Scientist: What is the target, and where does the binder sit on it?

Colleague: It is a plastocyanin-like domain-containing protein from Sistotremastrum, possibly just one domain of it. The site consists mostly of beta strands, with a few loop residues.

Scientist: The target sequence is: MPSLTTAYEVLLEVTNDTSDPITVEILREGIVWNSGPVILLRPHEGLTLILEAGSTYKYTFKNTNARVANVKVRSWRDLNLGVMDVFPSTMPSRMPGIGAVTVQPVEGVTINYIHRDVRSCPPS

The starting minibinder, 64 residues long, is: QKKKKSLVSTVFVLFKGKLYKLIFYYFDDEIYVKKEGNIDKDFKKFLRFIIKEQKKYFKKIASQ

How do they meet?

Colleague: The binder's third strand pairs with the target backbone around Gly46 and Thr48, and its helix lies over target Leu11 and Ile50. All the structures and binding outcomes we discuss are computed, and none is measured.

Scientist: Each mutant edits the running best, initially the starting binder. What does Glu30→Lys + Val33→Trp do?

Colleague: Computed binding goes down sharply. Both positions are in the third strand, where Glu30 forms a salt bridge with target Arg28 and Val33 pairs its backbone with target Thr48. Lysine could repel the arginine and tryptophan could crowd the pairing, but the mutant has no reliable placement, and neither edit can be singled out.

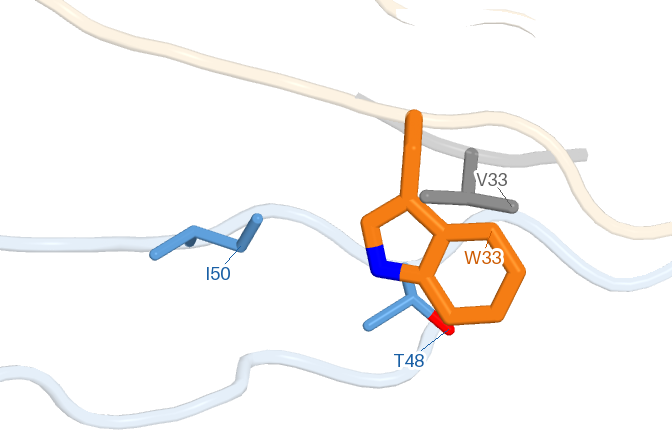
Val33→Trp near target Thr48 and Ile50, with the old side chain gray, the new one orange and target residues blue. These views use one predicted model apiece and draw its polar contacts as dashes; the text follows the consensus of the predictions, so the two can differ.

Scientist: What about Lys34→Ile + Leu47→Val?

Colleague: Computed binding falls a long way, leaving the pose uncertain. In the third strand, Lys34 forms a salt bridge with target Glu45 and a hydrogen bond to the backbone of target Leu40. An isoleucine side chain can make neither. Binder Leu47, in the helix, only grazes the target, though valine's poorer fit to helices may also contribute.

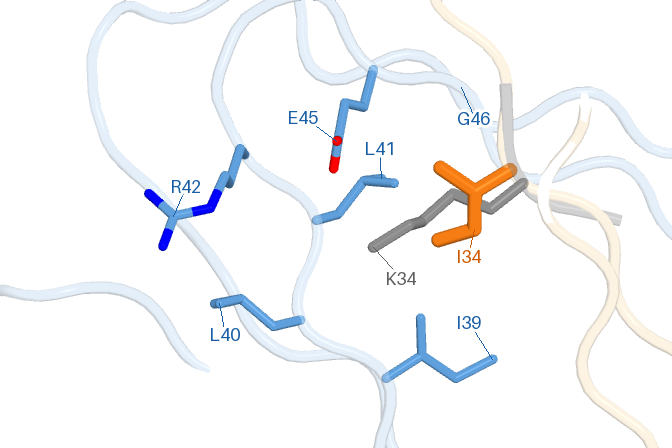
Lys34→Ile beside target Leu40, Leu41, Arg42 and Glu45.

Scientist: And Glu30→Lys + Arg48→Asn?

Colleague: There is a large drop in computed binding, with no dependable arrangement of the complex. Arg48 reaches from the helix to rest against target Leu11 and pair with target Asp78. Asparagine is short and neutral, so together the edits probably remove two separate charge attractions.

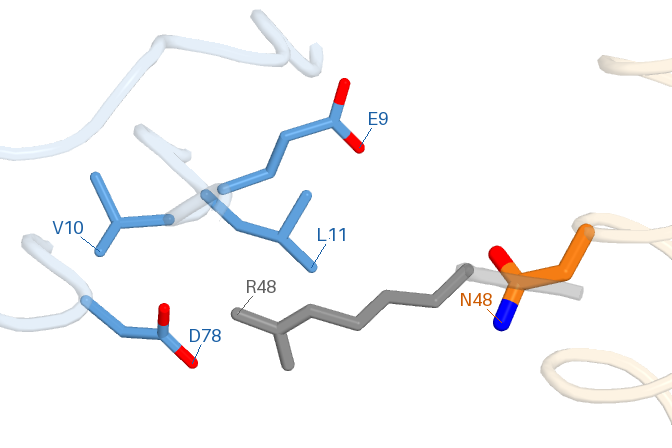
Arg48→Asn with target Glu9, Val10, Leu11 and Asp78.

Scientist: How does Lys34→Arg + Ile39→Asp fare?

Colleague: Computed binding goes down. Arginine keeps the salt bridge to target Glu45 but loses lysine's hydrogen bond to target Leu40 and its packing against Leu41. In the binder's loop, Ile39 leans on target Glu13, whereas aspartate makes no lasting contact, perhaps because the acids repel. Binder Asn38 also loses its hydrogen bond to target Thr15.

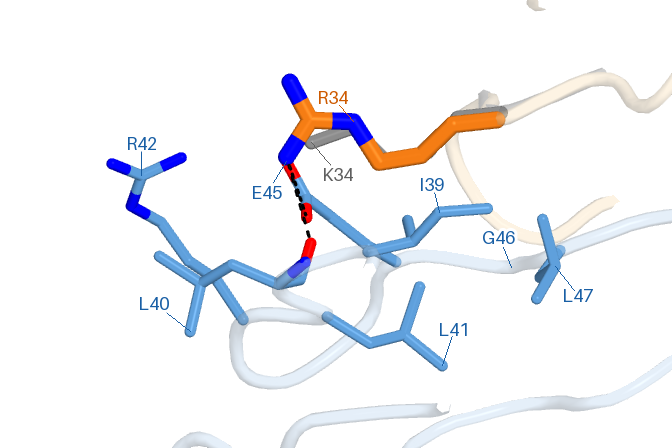
Lys34→Arg among target Leu40, Leu41, Arg42 and Glu45.

Scientist: What happens with Ile51→Pro?

Colleague: It sends computed binding steeply down. Ile51 makes a hydrophobic contact from the helix to target Ile50. The mutant cannot be placed with confidence, but proline lacks the backbone hydrogen a helix needs, so it may disturb both the helix and that contact.

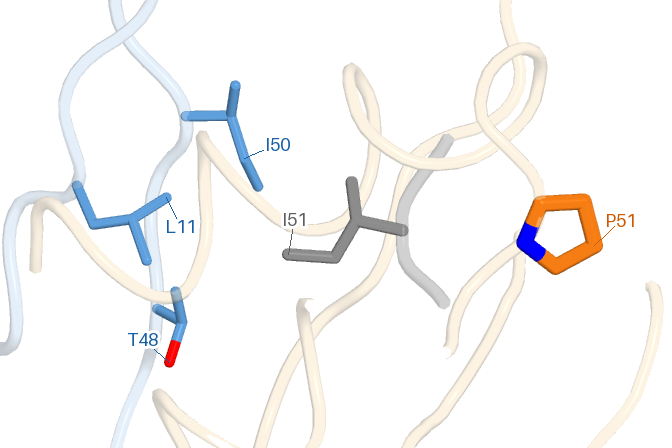
Ile51→Pro, overlaid on the earlier design's pose, with target Leu11, Thr48 and Ile50.

Scientist: And Leu47→Arg?

Colleague: Computed binding drops heavily, and no clear pose emerges. Binder Leu47 only brushes target Glu13 and Thr48, so lost contacts hardly explain this. A long, charged side chain may be difficult to accommodate between the helix and the target's strands.

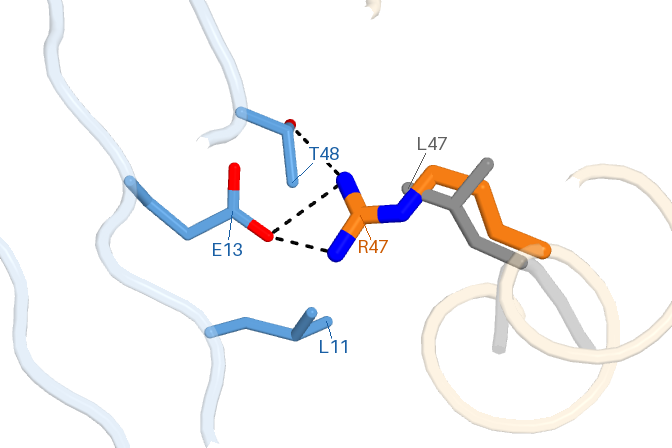
Binder Leu47→Arg near target Leu11, Glu13 and Thr48.

Scientist: What does Val33→Ser give?

Colleague: Much lower computed binding, without a trustworthy pose. Val33 bonds to target Thr48 through its backbone, which serine could also do in principle. The likely difference is that valine, branched and nonpolar, better supports the strand shape that pairing requires.

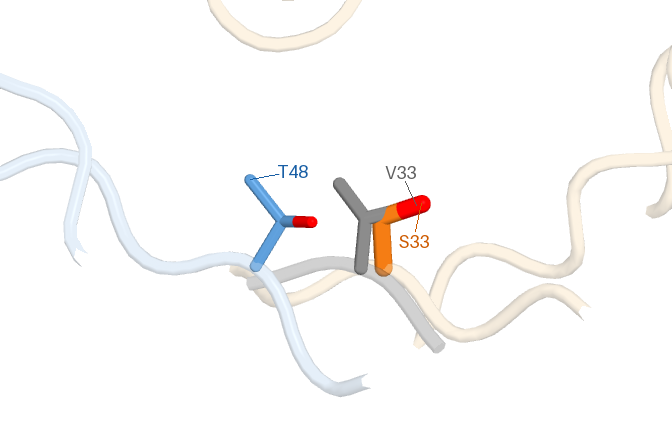
Val33→Ser next to target Thr48.

Scientist: How about Lys35→Leu + Glu36→Phe?

Colleague: Computed binding goes far down, and the binder's position becomes uncertain. At the end of the third strand, Lys35 lies against target Gly46 and pairs with its backbone, while Glu36 skims target His44 and Glu45. Two hydrophobic replacements may suit this polar area poorly, though their effects cannot be separated.

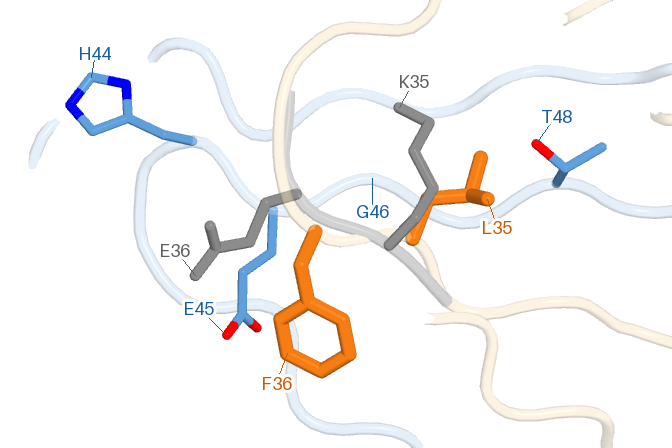
Lys35→Leu + Glu36→Phe with target His44, Glu45, Gly46 and Thr48.

Scientist: What about Lys55→Arg?

Colleague: Computed binding goes up, and this mutant becomes the running best. Lys55, in the helix, has no stable target contact, but arginine forms a salt bridge with target Glu9. The charge is unchanged, so arginine's longer reach and broader charged group probably matter. The gain comes despite the loss of binder Asn38's hydrogen bond to target Thr15.

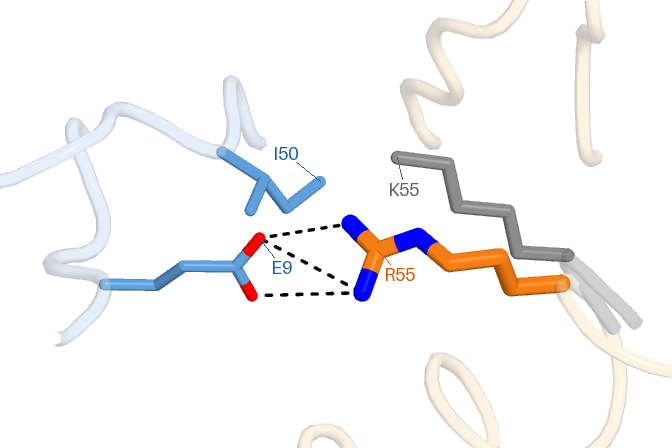
Lys55→Arg with target Glu9 and Ile50.

Scientist: With Arg55 carried forward, what does Tyr32→Arg + Arg48→Met do?

Colleague: It takes computed binding down sharply. Tyr32, in the third strand, covers a hydrophobic target patch of Ile26, Pro37, Ile39, Leu47 and Leu49. Arginine brings a charge there and loses touch with target Pro37 and Leu47. Met48 still meets target Leu11 but cannot form the salt bridge to Asp78. New contacts from binder Tyr25 and Glu30 do not compensate, and either edit could be responsible.

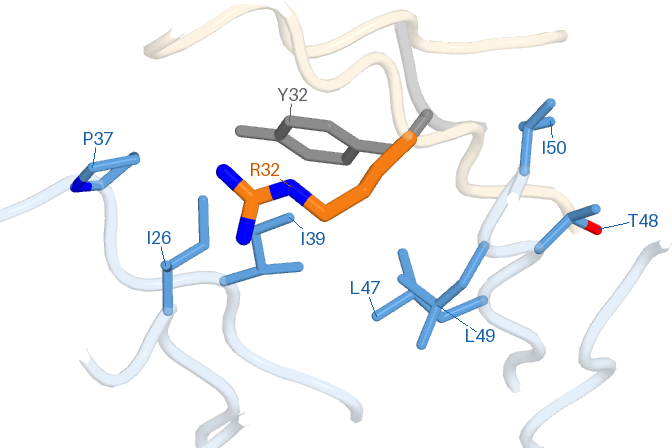
Tyr32→Arg with target Ile26, Pro37, Ile39, Leu47 and Leu49.

Scientist: And Lys4→Gln + Leu47→Gln?

Colleague: Computed binding declines. Loop position 4 has no persistent contact before or after. Gln47 adds hydrogen bonds to target Glu13 and Thr48, while binder Tyr32 loses contact with target Leu47. The new bonds may not repay the cost of taking a polar group out of water, although the glutamine at 47 is not isolated here.

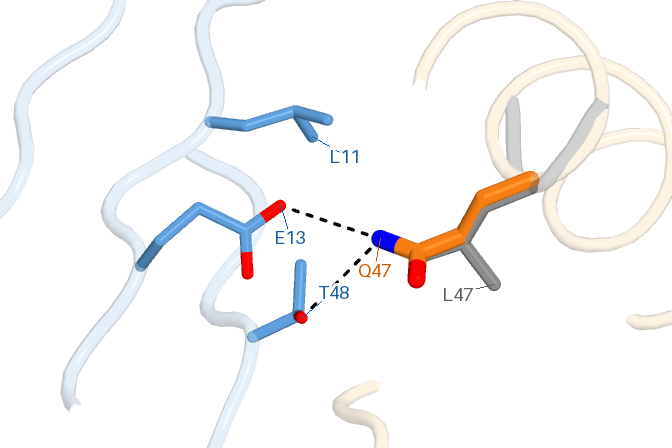
Binder Leu47→Gln beside target Leu11, Glu13 and Thr48.

Scientist: What comes of Val33→Glu + Ile39→Val?

Colleague: A steep fall in computed binding. Glu33 keeps the backbone pairing with target Thr48 and even adds a hydrogen bond and packing there, while binder Val39 loses only a faint contact with target Glu13. The contacts do not explain the fall. As with serine, weaker support for the strand is a possibility.

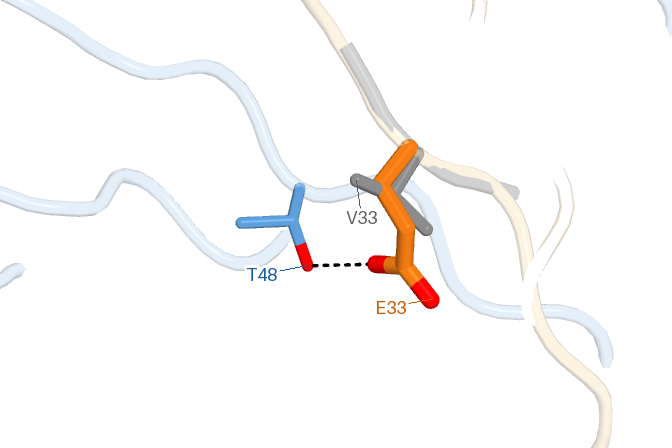
Val33→Glu next to target Thr48.

Scientist: How does Glu30→Gln do?

Colleague: Computed binding stays about level, so the edit is not kept. In the running best, Glu30 shows no salt bridge to target Arg28 and only grazes target Tyr57, as glutamine does. The negative charge seems dispensable at this stage.

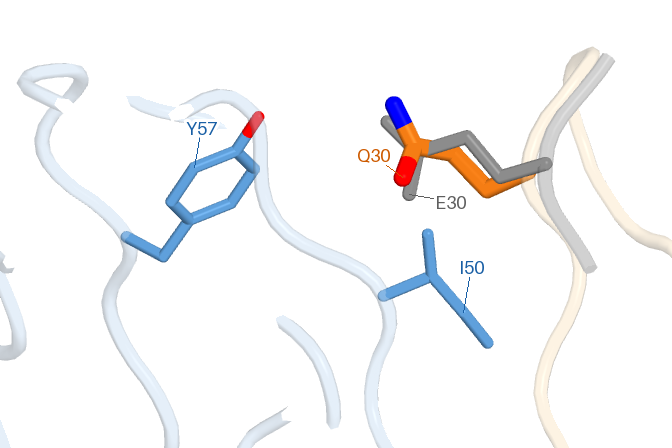
Glu30→Gln with target Ile50 and Tyr57.

Scientist: And Leu47→Phe?

Colleague: Computed binding rises, and Phe47 joins Arg55 in the running best. Where leucine scarcely reaches the target, the ring settles against target Leu11 and Thr48. Considered alongside the valine, arginine and glutamine mutants, this suggests a space best filled by a large nonpolar side chain.

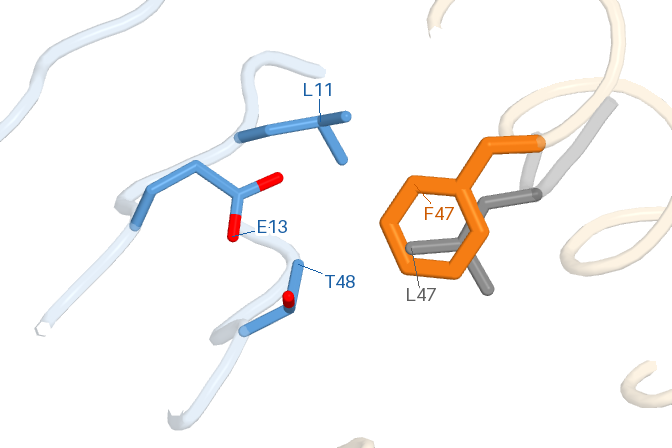
Binder Leu47→Phe near target Leu11, Glu13 and Thr48.

Scientist: What does Lys35→His + Asn38→Tyr do?

Colleague: It moves computed binding up, and both edits are carried forward. In the preceding running best, Lys35 has a salt bridge with target Glu13. Histidine packs against that residue instead, keeping the backbone pairing with target Gly46 and a hydrogen bond to Thr48. In the loop, Tyr38 lies against target Thr15 without the hydrogen bond Asn38 makes in that design, and binder Ile39 gains a backbone hydrogen bond to target Glu13. The rings may seat this region better, but neither earns the credit alone.

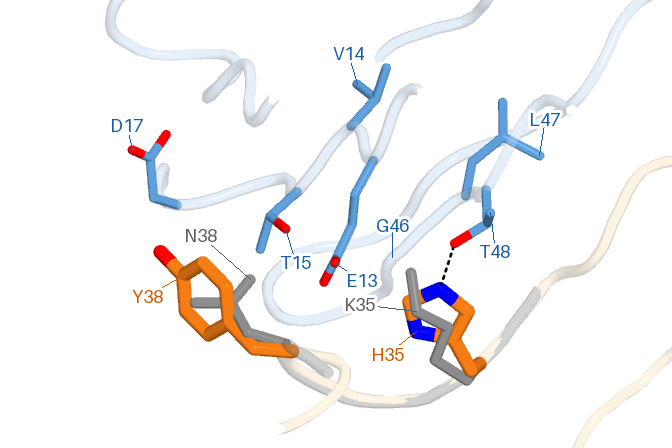
Lys35→His + Asn38→Tyr with target Glu13, Thr15, Gly46 and Thr48.

Scientist: What about Tyr32→Val + Val33→Asn?

Colleague: Computed binding goes down. Val32 touches target Leu47 and Leu49 but gives up tyrosine's contacts with target Ile26, Pro37 and Ile39. Asn33 retains the backbone pairing with target Thr48. Reduced coverage of the patch, a poorer strand former at 33, or both could account for it.

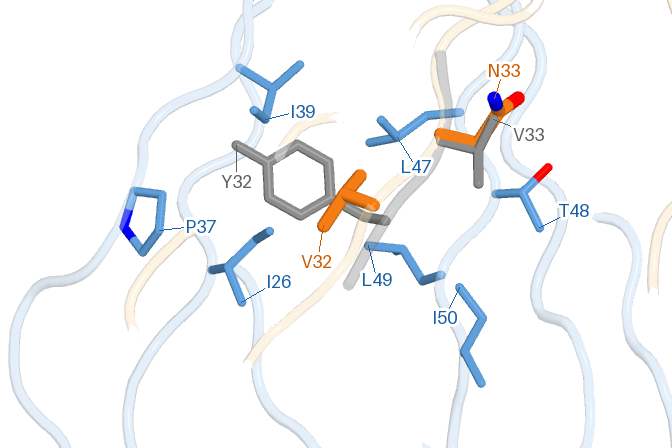
Tyr32→Val + Val33→Asn with target Ile26, Pro37, Ile39, Leu47, Thr48 and Leu49.

Scientist: Which design is best overall?

Colleague: The one carrying Lys35→His + Asn38→Tyr + Leu47→Phe + Lys55→Arg. Its computed binding is far above the starting design's, and its interface is predicted with confidence.

Its sequence is: QKKKKSLVSTVFVLFKGKLYKLIFYYFDDEIYVKHEGYIDKDFKKFFRFIIKEQRKYFKKIASQ

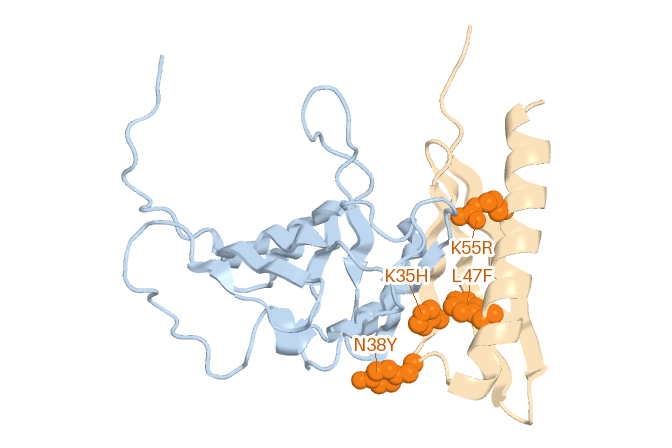
The final complex, with the target pale blue, the binder pale orange and side chains that differ from the start as orange spheres.

Scientist: So what does this target want from a binder?

Colleague: The predictions favor a strand paired with target Gly46 and Thr48. Along it, they favor a broad aromatic residue at binder position 32 to cover the hydrophobic patch, valine at 33, and lysine at 34 to reach target Glu45 and the Leu40 backbone. Binder His35 and Tyr38 are favored as a pair, near target Glu13 and Thr15.

On the binder's helix, they favor nonpolar Phe47 and Ile51 against target Leu11, Thr48 and Ile50, with Arg48 and Arg55 meeting target Asp78 and Glu9. They argue against proline at 51 and polar replacements at 33 or 47, even ones that add hydrogen bonds. On the less direct evidence of paired edits, they also discourage shrinking or charging position 32 and removing the positive charge at 34 or 48.